The binder covers a surface of a DUF1488 family protein from Gammaproteobacteria where two stretches of the chain meet. One presents a pair of phenylalanines flanked by acidic residues. The other, a helix near the C-terminus, presents alanines alongside glutamates.

Target sequence: MEEWTFDYDDHEYKINPRSIEFVGACNGNRYVFRVLASTLNDFFETADDRESAIDNYLENMDDIHRAAESVAAENEENEDSPHFYIEAEDLAEFC

Starting binder, a helical miniprotein of 93 residues: SLEELRAVGEAVEDFRERLITLLANAEREGASQEQIRKDLLVLAVIVVRRLRKEGGLDDDEIFRIAMETLNGIVKDPEVREMGEEAVRRALAR

Backbone model:
Amino acid sequence: MEEWTFDYDDHEYKINPRSIEFVGACNGNRYVFRVLASTLNDFFETADDRESAIDNYLENMDDIHRAAESVAAENEENEDSPHFYIEAEDLAEFC
Amino acid sequence: SLEELRAVGEAVEDFRERLITLLANAEREGASQEQIRKDLLVLAVIVVRRLRKEGGLDDDEIFRIAMETLNGIVKDPEVREMGEEAVRRALAR
């Protein structure tokens, strides 16, 4: 089994597009994951603003990291960062 | 409570609106059954969580309400079956 690690402090809010990017590491490689702010806010039924997106990520971080592991296992990484996108269906599986 | 009854009503109306939109978009875009199944799961997780949190309902009550709403809108037996599966998966979480 591949072992992933995620640092709880290793995330950043981006504006083009509005999203949360965070980093996971596996087998000595670092991968950037992105989830759109609107995806987080719609799924968790909060206001669609920056503060809500950040709160949704932080409050559900462990589940989102498990979703990220699943996404990475099931998809090929993009050549350029962000290497993986997390979609609403991935949140629905784990959150 | 009166607050819980109002919350259930609001959740059901939101579920109805989202489901109608989902089906309309699926028809317009020619969505695959796989895509419809994924979209239904997302919707089911959202509505089940809301009914549990705000409605004070147990899982049997949530299932009955969700299926009544879904079957009132969805007529295609295959889509109804996908919807039932989505609701059961959402409740299992």
């Amino acid at each position: 089994m591949e072992e992933w690690t995620f640092d709880y402090d290793d995330h950043e809010y981006k504006i083009n597009p509005r999203s949360i990017e965070f980093v996971g590491a596996c087998n000595g490689n670092r991968y950037v994951f992105r989830v759109l702010a609107s995806t987080l806010n719609d799924f968790f039924e909060t206001a669609d603003d920056r503060e809500s997106a950040i709160d949704n990520y932080l409050e559900n971080m462990d589940d989102i990291h498990r979703a990220a592991e699943s996404v990475a296992a099931e998809n090929e990484e993009n050549e350029d960062s962000p290497h993986f996108y997390i979609e609403a269906e991935d949140l629905a599986e784990f959150c | 409570s009166l607050e819980e009854l109002r919350a259930v009503g609001e959740a059901v109306e939101d579920f109805r609106e989202r489901l109608i939109t989902l089906l309309a978009n699926a028809e317009r875009e020619g969505a695959s059954q796989e895509q419809i199944r994924k979209d239904l799961l997302v919707l089911a997780v959202i509505v089940v969580r809301r009914l549990r949190k705000e409605g004070g309902l147990d899982d049997d009550e949530i299932f009955r309400i969700a299926m009544e709403t879904l079957n009132g809108i969805v007529k295609d037996p295959e889509v109804r079956e996908m919807g039932e599966e989505a609701v059961r998966r959402a409740l299992a979480r």

All structures and outcomes here come from computational prediction, and none reflects a binding measurement.

At the start, the binder's second helix lays L41, V42, V45, I46 and R49 across a patch that includes the target's F43, F44, A88 and A92. Around it, binder residues R18, K38, R50, R89 and R93 form salt bridges with the target's acids. Edits always refer to the binder. Each variant is built on and compared with the current lead, the best design so far, which is initially the starting binder.

## Variant 1: K38R and R49K

With K38R and R49K, predicted binding is much weaker. In the current lead, K38 forms a salt bridge with target E89, while R49 rests against target F43 and F44 and hydrogen-bonds to the F43 backbone. The variant cannot be placed reliably on the target. Both edits preserve charge, so shape may matter: lysine lacks arginine's flat, hydrogen-bonding guanidinium group.

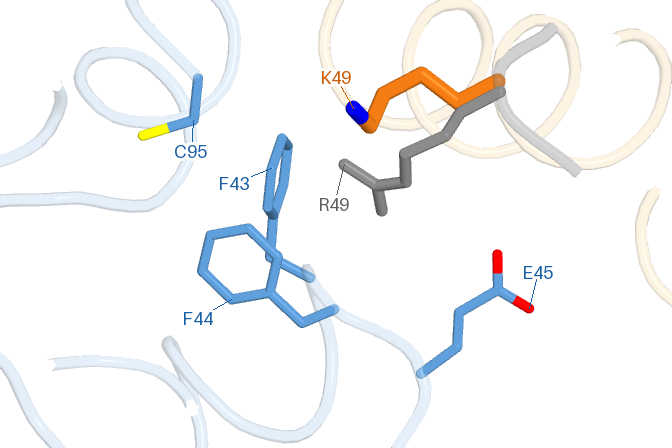
R49K near target F43, F44 and E45, with the old side chain in gray, the new one in orange and target residues in blue. Here and below, any dashes link polar atoms that lie close in one sampled model; only those that persist from model to model count as bonds in the text.

## Variant 2: V45Y and I46T

V45Y and I46T bring a large predicted loss. Binder V45 sits against target F43 and A92, and I46 against target F43 and E45. The new contacts are uncertain, but tyrosine may crowd the site, and threonine offers the phenylalanine less nonpolar surface.

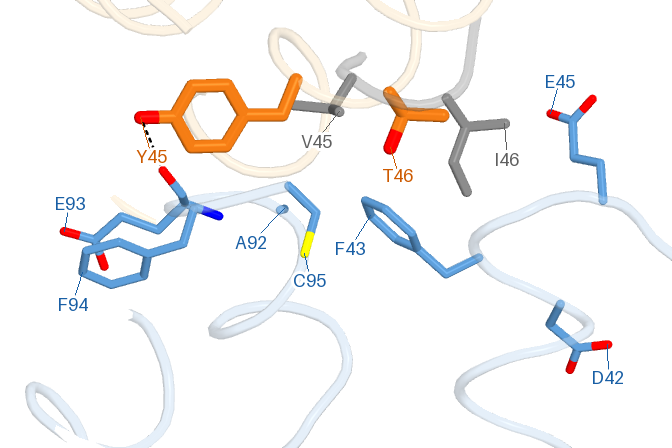
V45Y and I46T with target F43, E45 and A92.

## Variant 3: G72A and R93K

For G72A and R93K, computed binding goes up. Position 72, in the third helix, has no lasting target contact before or after, though alanine generally stabilizes a helix better than glycine. At the binder's C-terminus, K93 keeps the hydrogen bonds to the backbone of target A92 and E93 but gives up arginine's packing and salt bridge with E93. These contacts do not explain the gain. Both edits enter the current lead.

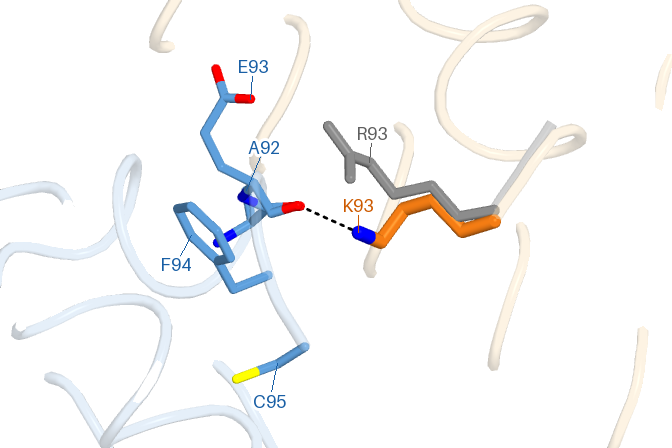
R93K beside target A92, E93 and C95.

## Variant 4: V45Y and R50Y

The variant carrying V45Y and R50Y is predicted to bind far more weakly. No dependable arrangement of the complex emerges. Tyrosine again replaces the valine facing target F43 and A92, and a neutral ring at binder position 50 cannot maintain the salt bridge with target E45. Either change could be responsible.

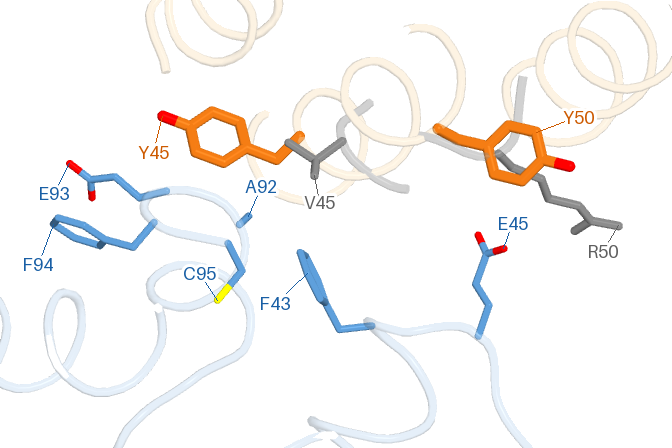
V45Y and R50Y near target F43, E45 and A92.

## Variant 5: V42N and R49V

When V42N is combined with R49V, the predicted effect is strongly negative. Binder V42 lies on target A88, E89 and A92, a largely nonpolar contact that probably suits asparagine poorly. R49, which in the current lead also pairs with target E45, loses both reach and charge. The variant's position on the target is unresolved.

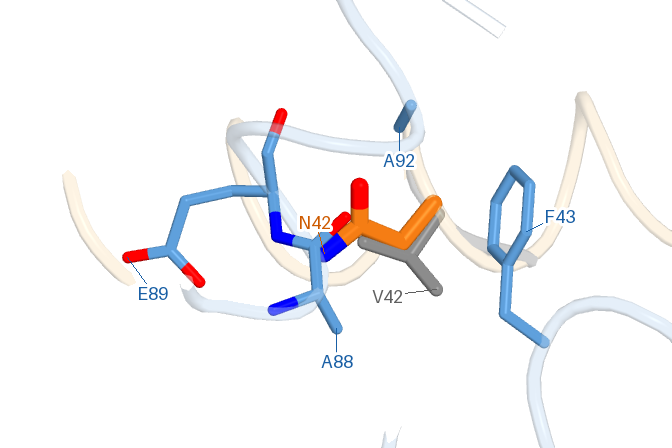
V42N, overlaid on the earlier design's pose, with target A88, E89 and A92.

## Variant 6: R18H and R89K

After R18H and R89K, computed binding goes down sharply, and the model settles on no clear complex. The binder's R18, in the first helix, pairs with target D42, and its R89, in the fourth, with target E93. Histidine is shorter and mostly neutral, while lysine keeps the charge with different geometry, so both salt bridges may suffer.

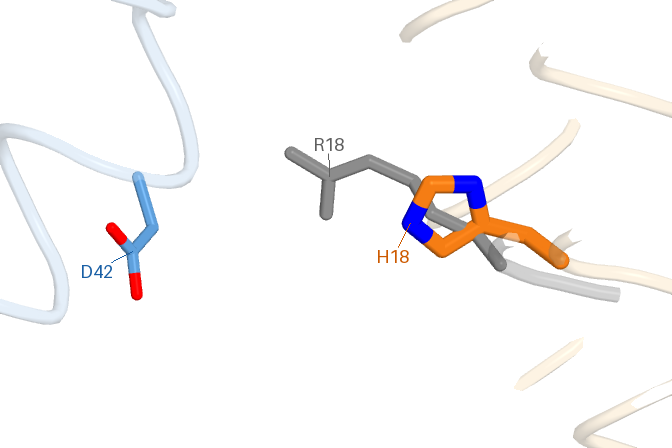
R18H beside target D42.

## Variant 7: L41I and I46L

L41I and I46L make predicted binding much weaker. Binder I41 only grazes target A92, where leucine rested, and L46 keeps target F43 but loses E45. Three other binder contacts disappear: R18 with target D42, V42 with A92, and R49's packing against F43. Leucine and isoleucine are isomers, so moving a branch point seems enough to disturb the fit.

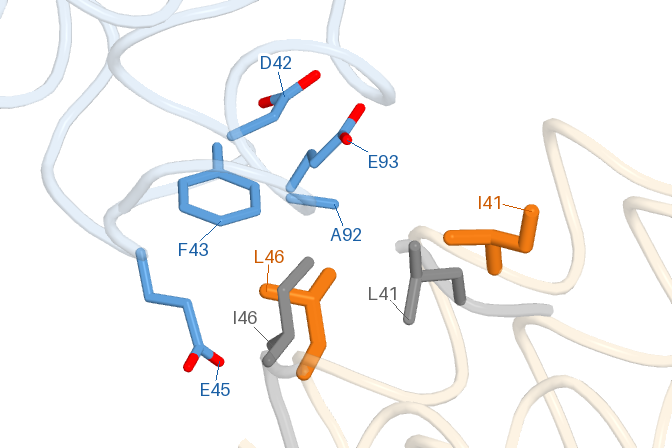
L41I and I46L with target F43, E45 and A92.

## Variant 8: V12I and V45W

Pairing V12I with V45W gives a large predicted loss, with no trustworthy model of the complex. Binder V12, in the first helix, makes no regular target contact. Suspicion therefore falls on tryptophan, which may not fit where V45 meets target F43 and A92, although an effect of V12I on the fold remains possible.

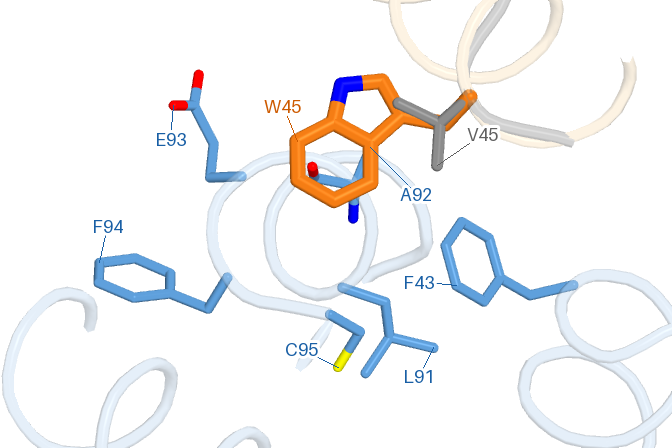
V45W, overlaid on the earlier design's pose, near target F43 and A92.

## Variant 9: D14N and L41Y

With D14N and L41Y, the design is predicted to bind more tightly. Binder D14 places a negative charge near target E45, whereas neutral N14 just brushes it, presumably easing repulsion. Y41 keeps the contact with target A92 and adds a hydrogen bond to target E93.

Other contacts shift too. Binder R18 gains a salt bridge with target E45 and a hydrogen bond to the D42 backbone. Binder V42 leaves target A92, and R49 and K93 lose their hydrogen bonds to the backbones of target F43 and E93, respectively. Both edits join the current lead, with their separate contributions unknown.

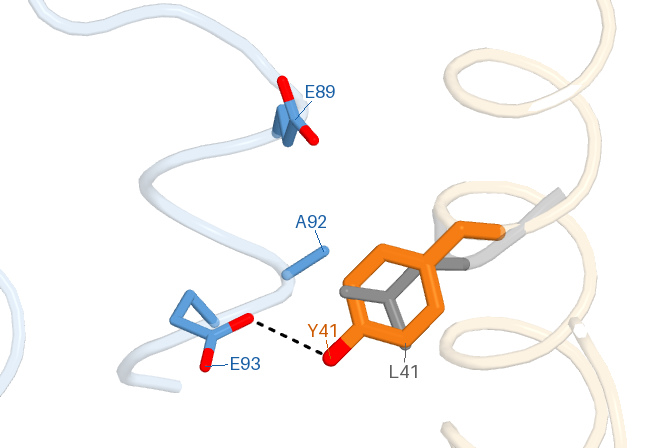
L41Y with target E89, A92 and E93.

## Variant 10: L5A and I46L

The predicted effect of L5A and I46L is strongly negative. Binder position 5, in the first helix, has no persistent target contact with either residue. L46 again holds target F43 and lets go of E45. The repetition suggests that isoleucine fits better here, though trimming L5 could also loosen the binder's fold.

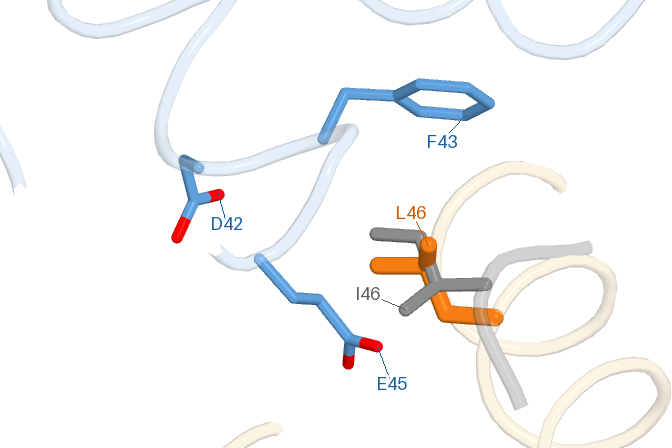
I46L beside target D42, F43 and E45.

## Variant 11: R49I and R50K

R49I together with R50K sends computed binding far down. In the current lead, R49 leans on target F43 and R50 pairs with target E45. The variant has no well-defined placement, but the shorter isoleucine may miss the ring, and lysine may hold the glutamate less well.

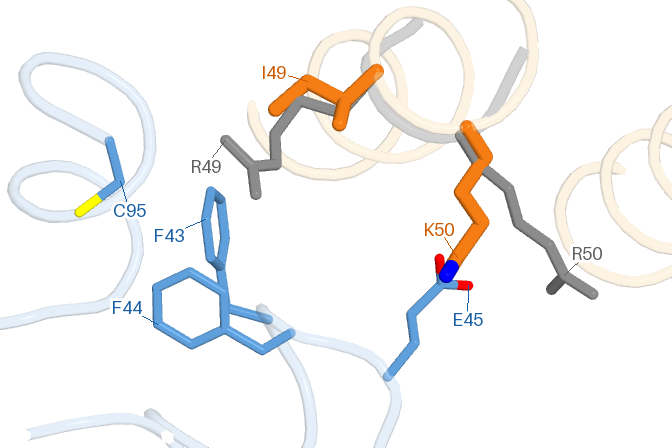
R49I and R50K, overlaid on the earlier design's pose, near target F43, F44 and E45.

## Variant 12: K38E and K93V

Under K38E and K93V, predicted binding is far weaker, and the docking becomes uncertain. Binder K38 lies against target E89, so glutamate there would put like charges together. Binder K93, now hydrogen-bonded to the backbone of target C95, gives way to a short, uncharged side chain. Both edits make the binder more negative, which plausibly hurts on this acidic surface.

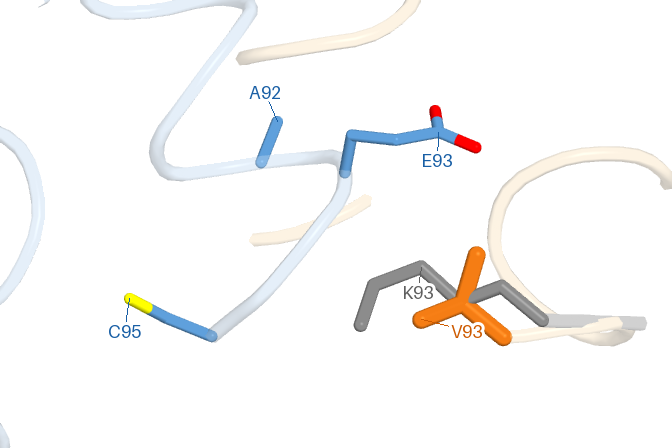
K93V, overlaid on the earlier design's pose, with target A92, E93 and C95.

## Variant 13: Y41I and V45I

Y41I and V45I produce a large predicted loss. Binder I41 retains neither tyrosine's contact with target A92 nor its hydrogen bond to E93. I45 still meets target F43 and A92, but binder R49, R89 and K93 lose their contacts with target F43, E93 and C95, respectively. Losing the tyrosine may be enough, or the extra carbon at position 45 may nudge the surfaces apart.

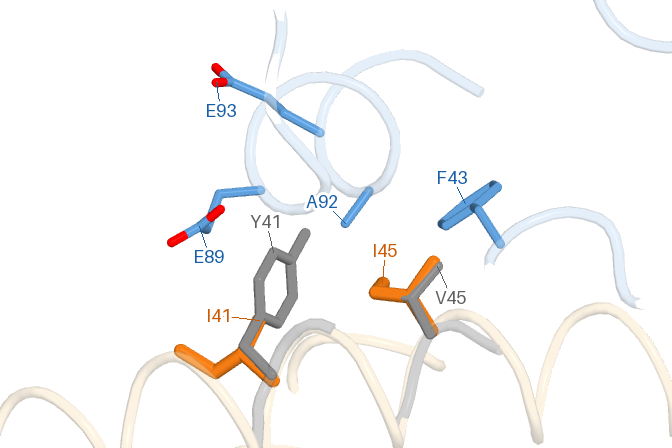
Y41I and V45I with target F43, A92 and E93.

## Variant 14: I46L and R49I

A design with I46L and R49I is predicted to bind much more weakly, and its position on the target is unclear. Both original residues touch target F43, and I46 also reaches target E45. The replacements are hydrophobic, suggesting that nonpolar character alone does not satisfy this patch.

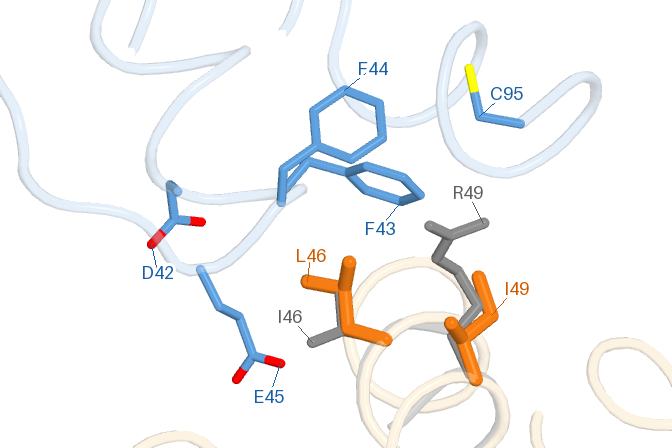
I46L and R49I, overlaid on the earlier design's pose, near target F43, F44 and E45.

## Variant 15: R50Y and K93S

For R50Y and K93S, computed binding goes down steeply. The edits remove the charge that pairs with target E45 and shorten the residue that bonds to the backbone of target C95. No reliable complex shows the new contacts, but losing two positive charges probably reduces attraction to the target.

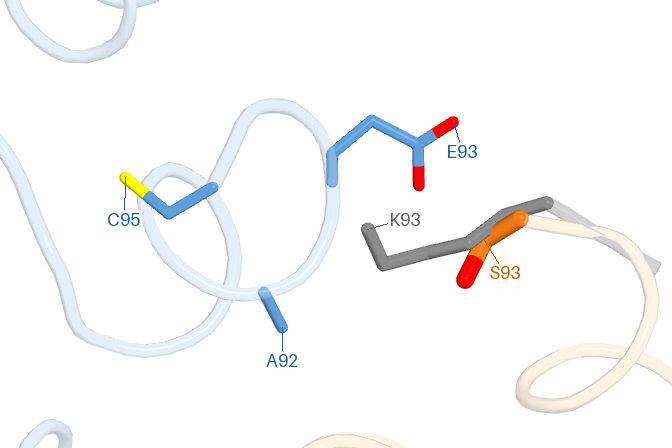
K93S, overlaid on the earlier design's pose, beside target A92, E93 and C95.

## Variant 16: R89H and K93N

R89H and K93N leave predicted binding much weaker, with the complex poorly defined. Binder R89 forms a salt bridge with target E93, and K93 reaches target C95. Histidine and asparagine can both hydrogen-bond, but they are shorter and largely uncharged, which may leave the target's acidic end without a partner.

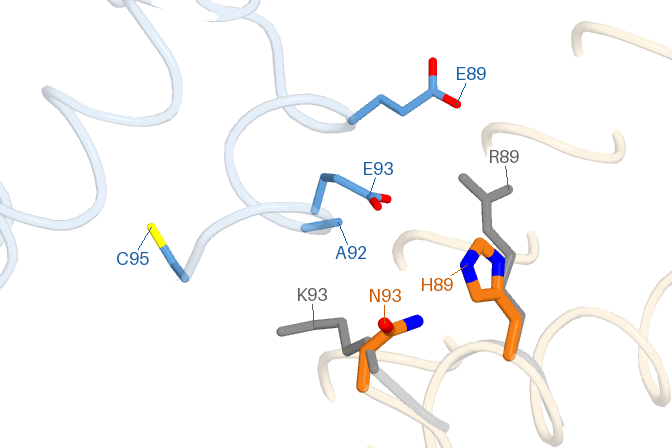
R89H and K93N, overlaid on the earlier design's pose, with target E89, E93 and C95.

## Variant 17: V45A and E81A

With V45A and E81A, predicted binding is stronger. Binder A45 still touches target F43 and A92, though R49 no longer rests on F43. A smaller side chain may let the helix sit closer, consistent with the predicted losses in every variant that enlarges this position. Position 81, in the fourth helix, has no stable target contact either way, but removing its negative charge could also help. Both edits are kept.

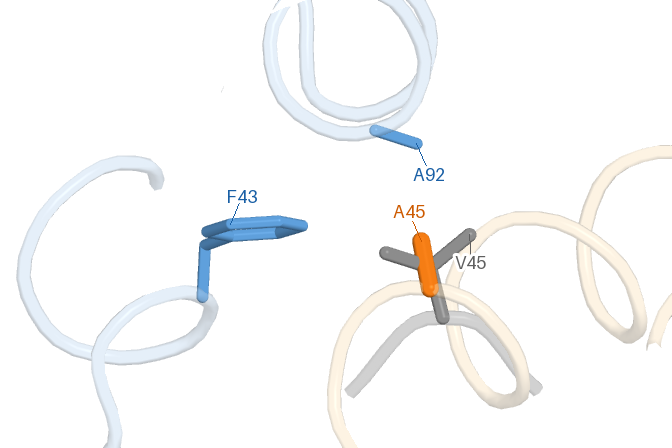
V45A against target F43 and A92.

## What the target wants

The best design overall is variant 17, carrying D14N, L41Y, V45A, G72A, E81A and R93K. It is predicted to bind much more tightly than the starting binder, and its interface is modelled with confidence.

Final sequence: SLEELRAVGEAVENFRERLITLLANAEREGASQEQIRKDLYVLAAIVVRRLRKEGGLDDDEIFRIAMETLNAIVKDPEVRAMGEEAVRRALAK

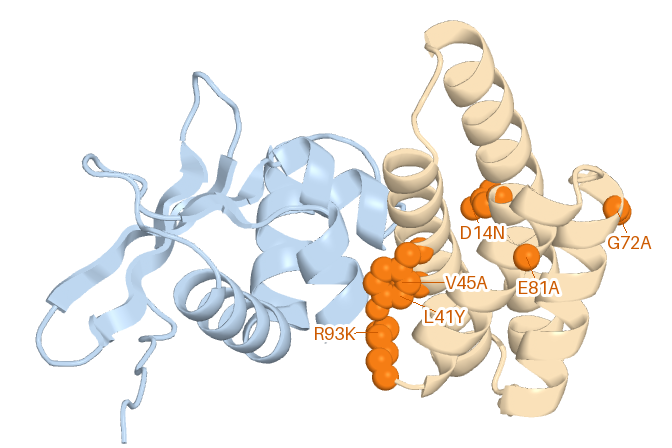
The final complex, with the target in pale blue, the binder in pale orange and side chains that differ from the start as orange spheres.

Because edits come in pairs, preferences at single positions are inferences. At the center, the predictions favor a closely fitted second helix. Binder position 45 appears to need a small side chain, such as alanine, against target F43 and A92. Isoleucine at 46 covers target F43 and E45, and valine at 42 covers A88 and E89. Tyrosine at 41 lies on target A92 and E93 and hydrogen-bonds to the latter.

Around that center, the predictions favor long, positively charged side chains. Binder R18 pairs with target D42 and E45, R50 with E45, and R89 with E93. Binder K38 rests on target E89, R49 touches F44 and hydrogen-bonds to N60, and K93 bonds to the backbone of A92 and C95. Binder position 14, near target E45, seems better neutral than acidic.

The changes to avoid, according to the predictions, are bulk at binder position 45, isoleucine at 41, leucine or threonine at 46, a polar residue at 42, and loss or reversal of the surrounding positive charges. Even lysine for arginine at 49, 50 or 89 appears only in variants with large predicted losses, so side-chain shape deserves as much attention as charge.